The binder covered a surface of strands and loops on a putative DNA topoisomerase from Tetrahymena thermophila, reaching from the N-terminal segment across several acidic loops. It was a helical minibinder of 94 residues.

Target sequence: MKQQIKYYHQLEEFQNSSLQSHQVLHIDLSENEISDQGVLVLGSALENCTNLSNLTLCLVVNQIGDQGASALGFSLANCTNLSNLTLDFRGNEIGDQGALVLGFTLANCTNLSKLELYLGENQIHQSQQLKVKSKCLKSKRLVTFEICFY

Starting binder sequence: NELREALKKLFRELRKDPEFRERKEKLHKKKKEVAESEREPTPEDIEELVKLQKEYYDAIIEIFAENIKNEGYEENYKELMDIMFRLFIRPLNQ

Predicted starting complex, target first:
């Protein structure tokens, strides 16, 4: 039986959807002026996606800083059935601290086995990039991960 | 810095452009249709997605390049276009 992919490109439409029905979810909110507060709303809705196993989340070119990135990491860690995650944060305002917290929280996701994380065009110093990657290397559950800073 | 502020303004102007918004919406509507269909994508579906994605990227390239000139950022043209390509123009399989 084919798993149904649900596709959203507007936060309000996703937020008002049947959240518990989603297993495979693709959300593209790129170029939407999403702030840290918008990410808090997004994270809260994702926590209610109790059957979510596969998430592709594109947040390219928004206004997300350390607080939003960190909050999303914690929200995704609460998605206990999530096993595959693609998270594209390119072109935001995430600094070293947000990236480090994000790496930590995603590495501690209970069932996450595959992670793709794109952090290019943010405010992360090159000297900190290995530290972010090292958080995921310590995960006992990640089978594959890729963190890209370009 | 100067480059980051220029990028913020250029992205803001891009989002206001009616052609950009129209082509973005068309692409996302087709992506949703194909992703949520119970049947497998046909070659015609893939061909239309490729076409819509090309039209979307073409609009971004033209509008961004014009706005660099209109906003007075010409001395950083190459760097700004390079960043735009890294952020917006990706292979279809991403």
């Amino acid at each position: 039986m084919k798993q149904q992919i649900k596709y959203y490109h507007q936060l309000e439409e996703f937020q008002n959807s049947s959240l518990q029905s989603h297993q495979v979810l693709h959300i593209d909110l790129s170029e939407n002026e999403i702030s840290d507060q918008g990410v808090l709303v997004l994270g809260s809705a994702l926590e209610n996606c109790t059957n979510l196993s596969n998430l592709t989340l594109c947040l390219v070119v928004n206004q997300i800083g350390d607080q939003g990135a960190s909050a999303l990491g914690f929200s995704l860690a609460n998605c206990t059935n999530l096993s595959n995650l693609t998270l594209d944060f390119r072109g935001n305002e995430i600094g070293d601290q947000g990236a480090l917290v994000l790496g930590f929280t995603l590495a501690n996701c209970t069932n996450l086995s595959k992670l793709e994380l794109y952090l290019g065009e943010n405010q992360i110093h090159q000297s900190q990039q290995l530290k972010v990657k090292s958080k995921c290397l310590k995960s006992k559950r990640l089978v594959t991960f890729e963190i890209c800073f370009y | 810095n100067e480059l980051r502020e220029a990028l913020k303004k250029l992205f803001r102007e891009l989002r206001k452009d009616p052609e950009f918004r129209e082509r973005k919406e068309k692409l996302h509507k087709k992506k949703k249709e194909v992703a949520e269909s119970e049947r497998e994508p046909t070659p015609e579906d893939i061909e239309e997605l490729v076409k819509l994605q090309k039209e979307y990227y073409d609009a971004i390239i033209e509008i961004f390049a014009e706005n660099i000139k209109n906003e007075g950022y010409e001395e950083n043209y190459k760097e700004l276009m390079d960043i735009m390509f890294r952020l917006f123009i990706r292979p279809l399989n991403q």

All structures and effects described here were computed, and none was measured by experiment. Each variant was made from the current lead, initially the starting design, and compared with it. Substitutions always refer to the binder.

The first variant combined F11→E, L87→F and R90→L, which were predicted to hinder binding severely. The model could not place it reliably on the target. In the starting design, binder F11 and L87 both rested against target V61, and binder R90 lay near the like-charged target R90. A carboxylate at 11 or a bulky ring at 87 may have disrupted the nonpolar contact, but the effects could not be separated.

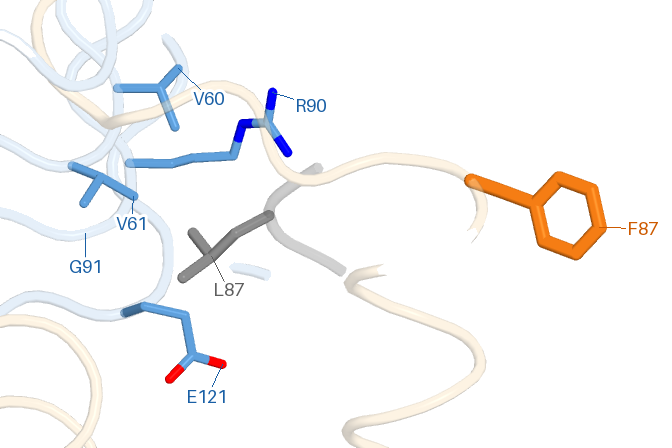
L87→F is laid onto the earlier design's pose beside target V60, V61, R90, G91 and E121, with the old side chain gray, the new one orange and the target's residues blue. Each close-up shows one of several predicted models, with close polar atoms joined by dashes; the text goes by what most predictions agree on, which may be fewer bonds.

With F85→Y, the modelled interaction gained strength over the current lead. Neither ring at this helix 4 position held a steady target contact. Nearby, however, binder R90 now lay against target Y150 and hydrogen-bonded to its backbone, while binder L92 met target R90. The added hydroxyl presumably acted indirectly, by repositioning the binder's tail. This variant became the lead.

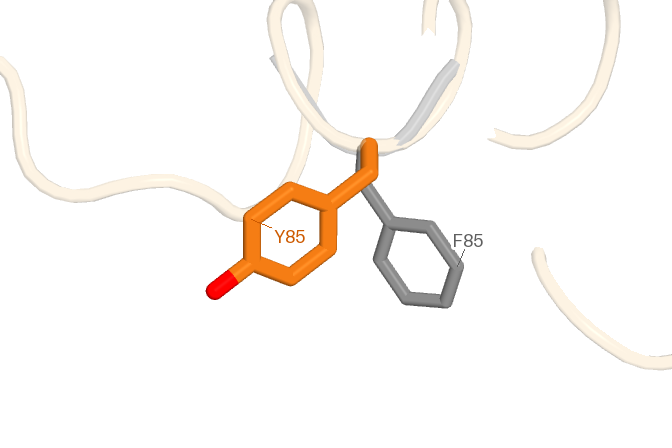
F85→Y is shown, with no target residue close enough to be drawn.

After K31→M, A35→H and I89→K, predicted binding moved downward. In helix 2, methionine kept the lysine's contact with target Y7 but removed its charge. Histidine reached target I5 and Y7 but lacked the alanine's backbone hydrogen bond to target K2. Loop position 89 stayed clear of the target. A poorer fit along helix 2 was plausible, although no substitution could be singled out.

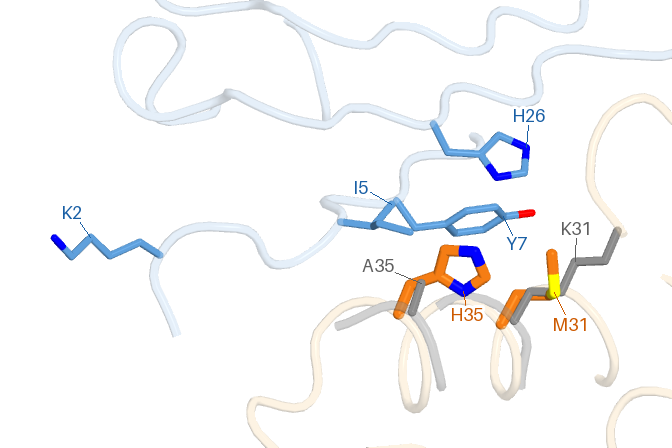
A35→H and K31→M are shown with target K2, I5, Y7 and H26.

The variant carrying A35→F, F88→L and L92→V was, by calculation, probably a weaker binder than the current lead. Phenylalanine at 35 spread over target I5, Y7 and H26, but the backbone bond to target K2 disappeared. Leucine at 88 retained target E31 and lost V61, and valine at 92 no longer reached target R90 or Y118. The new ring apparently did not repay these losses.

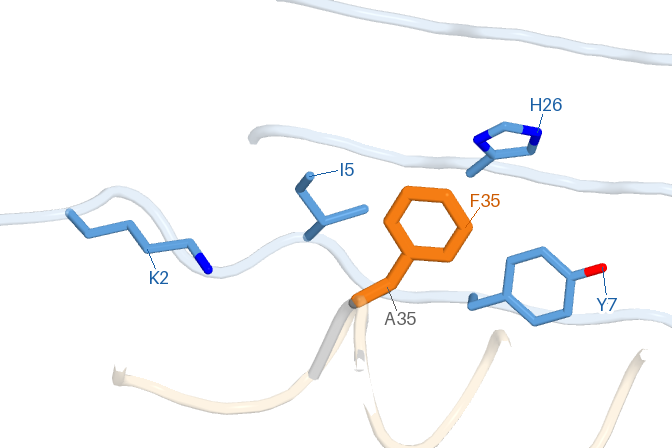
A35→F is shown with target K2, I5, Y7 and H26.

For this binder, L27→W was expected to hinder binding. Neither residue at this helix 2 position engaged the target steadily. Binder K31 gained a salt bridge with target D28, while binder R15 lost contacts with target E31 and N32. The large indole may have shifted the neighboring helices.

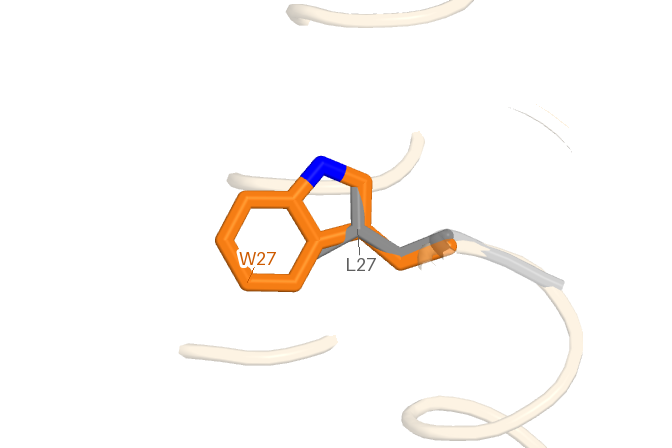
L27→W is shown, with no target residue near enough to appear.

With K31→E, R39→K and L92→D, the computed interaction lost much of the lead's strength. Glutamate at 31 still lay on target Y7 and even hydrogen-bonded to it, but brought a negative charge close to target D28. Aspartate at 92 gave up the leucine's contacts, and position 39 lost a marginal one with target K2. Charge repulsion and lost packing could both have contributed.

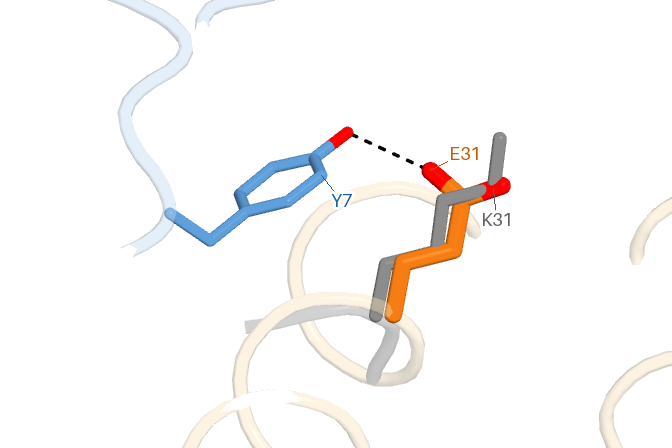
K31→E is shown with target Y7.

Per the model, R86→M moved binding sharply downward. The helix 4 arginine had formed a salt bridge with target E121. Methionine preserved the backbone hydrogen bond to target R90 and leaned on target Y150, but could not pair with a carboxylate. Because this substitution was made alone, it suggested that the positive charge mattered more than the added nonpolar contact.

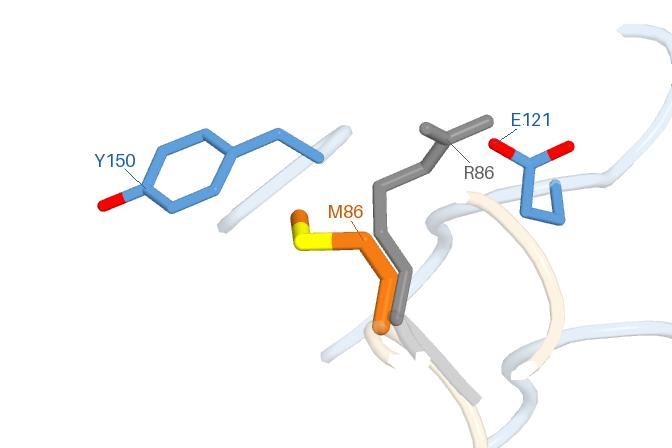
R86→M is shown with target E121 and Y150.

Combining F64→L, Y73→H and R90→E gave what was predicted to be a far weaker binder than the current lead. Glutamate at 90 lost the arginine's packing and hydrogen bond with target Y150. Positions 64 and 73 had no lasting target contact before or after, although changes there could have disturbed the binder's fold. The cause remained unresolved.

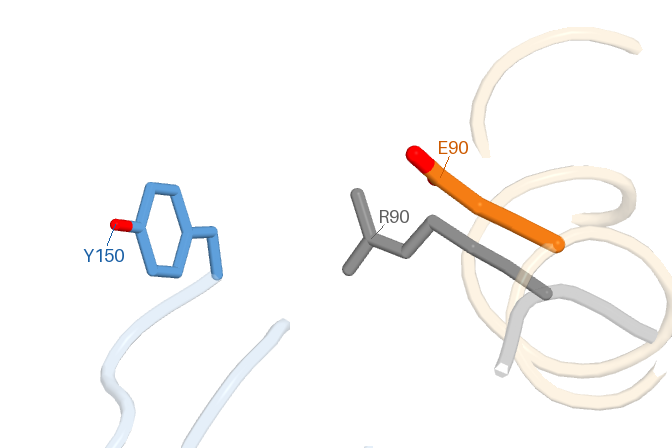
R90→E is shown with target Y150.

Together, E38→P, I83→K and I89→K were predicted to help binding. The loop glutamate had only grazed target K2, whereas proline rested on target M1 and formed a backbone-to-backbone hydrogen bond with K2. In helix 4, lysine at 83 kept the isoleucine's packing against target E121 and added a salt bridge. Position 89 again made no steady contact. A stiffer loop and better charge pairing were both plausible reasons, and all three substitutions passed into the new lead.

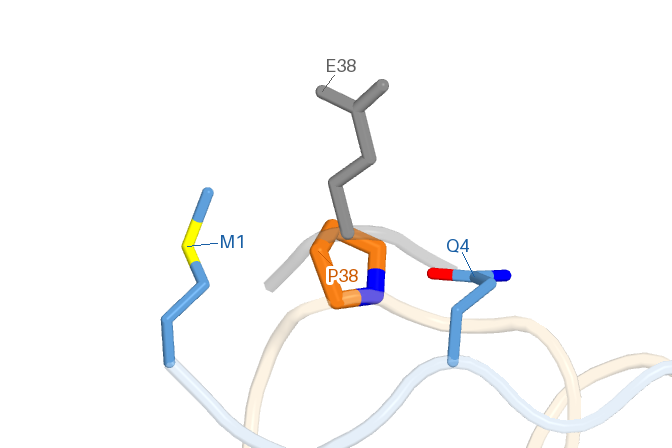
E38→P is shown with target M1 and Q4.

With A35→G, the modelled interaction lost strength against the current lead. Glycine retained the backbone bond to target K2 and added one to I5, but the alanine methyl's packing on target I5 and Y7 was gone. Glycine also tends to destabilize helices. Taken with the histidine and phenylalanine variants, this suggested that a small side chain suited the site better than a large one or none.

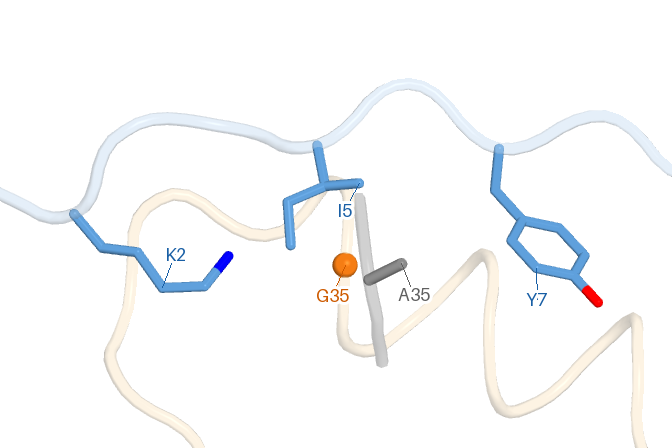
A35→G is shown with target K2, I5 and Y7.

After R12→K, F20→K and L87→Q, computed binding fell steeply, and no dependable bound arrangement emerged. In the lead, binder R12 formed a salt bridge with target E33, F20 brushed target E31, and L87 lay against target V61, R90 and E121. Replacing two hydrophobic residues with polar ones may have harmed the interface or the fold.

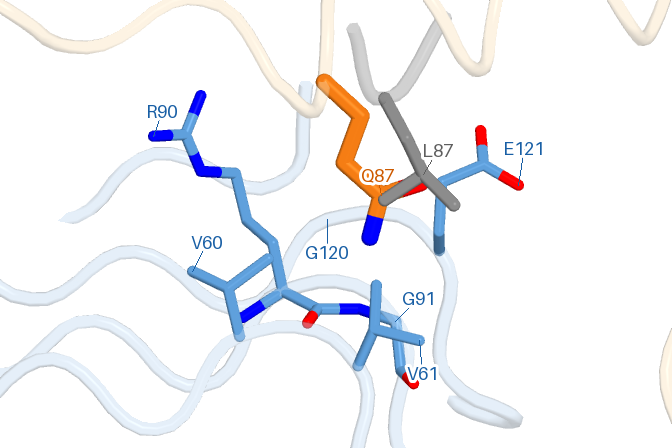
L87→Q is shown with target V60, V61, R90, G91, G120 and E121.

The K8→R variant was probably a stronger binder than the current lead, according to the model. Arginine preserved this helix 1 position's salt bridge with target E93 and also packed against target Q63. Binder R12 gained packing on target E33, as did L87 on target G91. The broad guanidinium group seemed to cover more surface without sacrificing charge, and the substitution was carried forward.

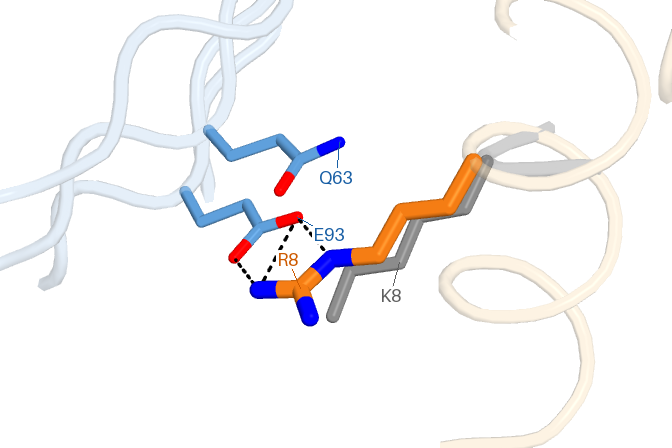
K8→R is shown with target Q63 and E93.

I63→V was predicted to hinder binding greatly. Neither side chain at this helix 3 position made steady contact with the target, yet binder R15 lost its hydrogen bond to target N32, and binder K83 its bond to the backbone of target E121. Direct contacts did not explain so large an effect, though looser packing within the binder might.

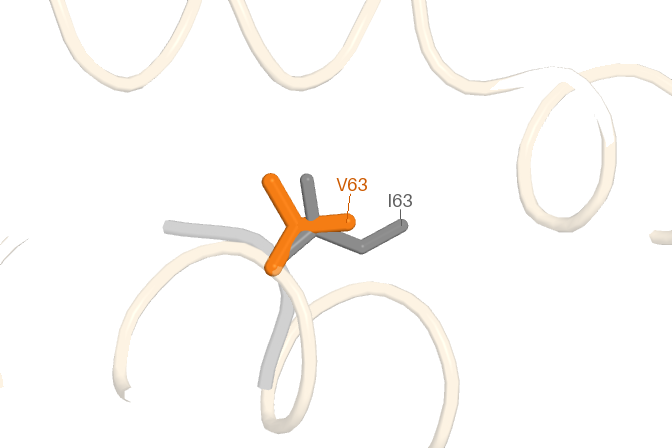
I63→V is shown, with no target residue close enough to be drawn.

With R39→K alone, the computed interaction kept about the strength of the current lead, which was retained. Both positively charged residues only skimmed target K2 from the loop. This suggested that the same substitution had contributed little to the earlier decline, when it accompanied K31→E and L92→D.

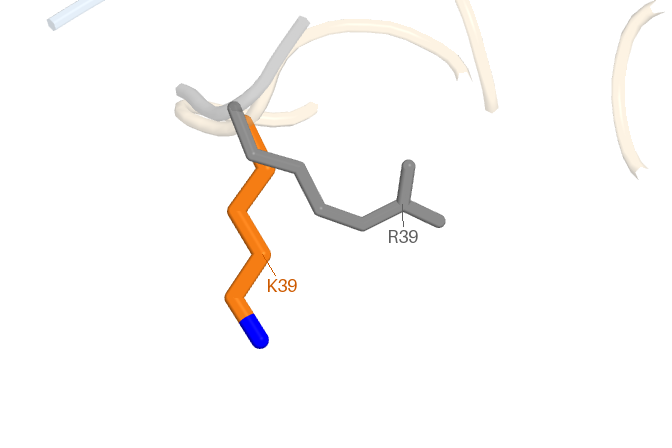
R39→K is shown, with no target residue within drawing range.

Following K24→L, modelled binding moved far downward. The lysine had reached from helix 2 to donate hydrogen bonds to the backbone of target S30 and E31. Leucine has no side-chain donor and made no steady contact, and the salt bridge from binder K31 to target D28 also vanished. The lysine therefore appeared to anchor the helix to this loop.

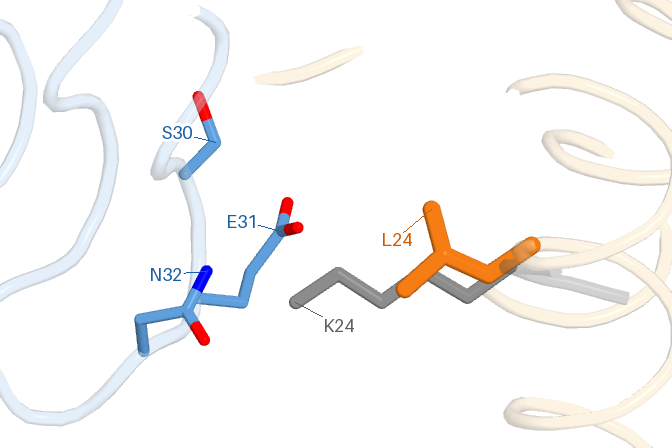
K24→L is shown with target S30, E31 and N32.

The F11→L variant was computed to be a weaker binder than the current lead. Leucine still touched target V61, but elsewhere in helix 1, R4, R8 and R12 lost their packing on target E93, Q63 and E33, respectively, despite some gains at other sites. The larger aromatic ring may have held the helix in a better position.

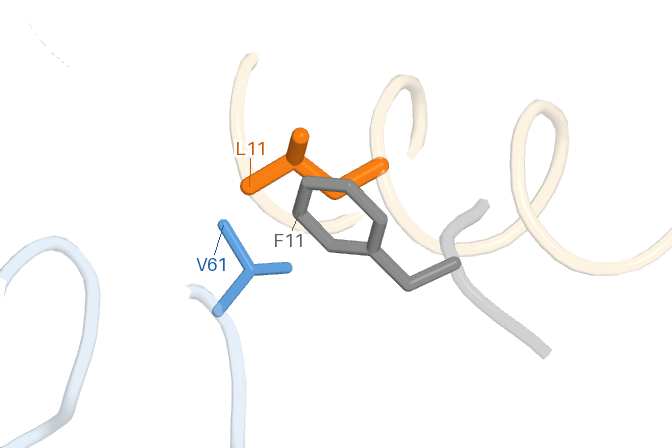
F11→L is shown with target V61.

L87→I was predicted to be roughly binding-neutral. Isoleucine kept the contacts with target V61 and E121, lost packing on target R90 and G91, and formed a backbone hydrogen bond to that arginine. A similarly sized aliphatic residue thus seemed tolerated, and the lead kept its leucine.

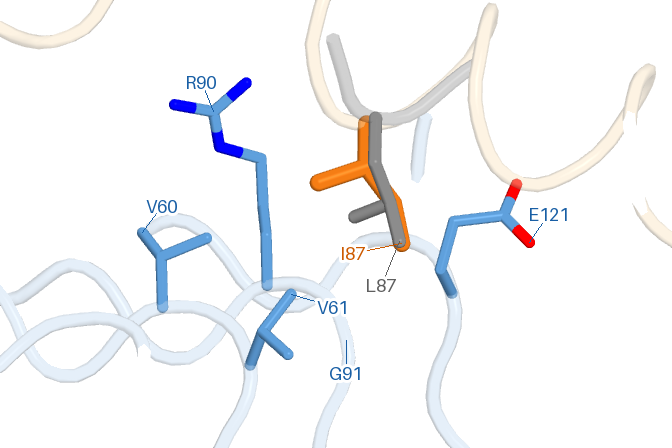
L87→I is shown with target V60, V61, R90, G91 and E121.

The best design overall carried K8→R, E38→P, I83→K, F85→Y and I89→K. It was predicted to bind far better than the starting design, with a confidently modelled interface.

Final binder sequence: NELREALRKLFRELRKDPEFRERKEKLHKKKKEVAESPREPTPEDIEELVKLQKEYYDAIIEIFAENIKNEGYEENYKELMDKMYRLFKRPLNQ

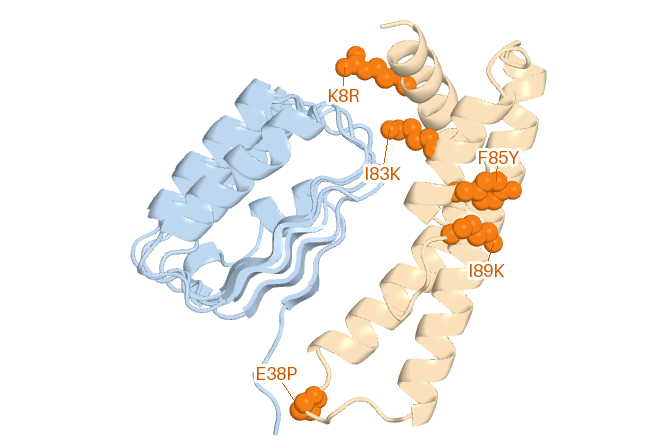
The final complex is shown with the target pale blue, the binder pale orange and the side chains that differ from the start as orange spheres.

Against this target, the predictions favor positive side chains facing the acidic residues: binder R8 at target E93, R12 and R15 at target E33, K31 at target D28, and K83 and R86 at target E121. They also favor a hydrogen-bond donor at binder 24 for the backbone of target S30 and E31. Of these positions, 8, 24 and 86 were supported by single substitutions.

Around target V61, the preferred arrangement was hydrophobic, with phenylalanine at binder 11 and 88 and leucine or isoleucine at 87. Target I5 and Y7 were best met by alanine at binder 35, followed by a loop containing P38 whose backbone bonded to target K2. Outside the direct interface, tyrosine at binder 85 was favored.

The predictions argue against removing the charge at binder 86, the donor at 24 or the side chain at 35, and against shrinking 11 or 63 or enlarging 27. Less certainly, since these changes came only in combinations, they discourage an acid near target D28, bulk at binder 35, and polar or aromatic residues at binder 87.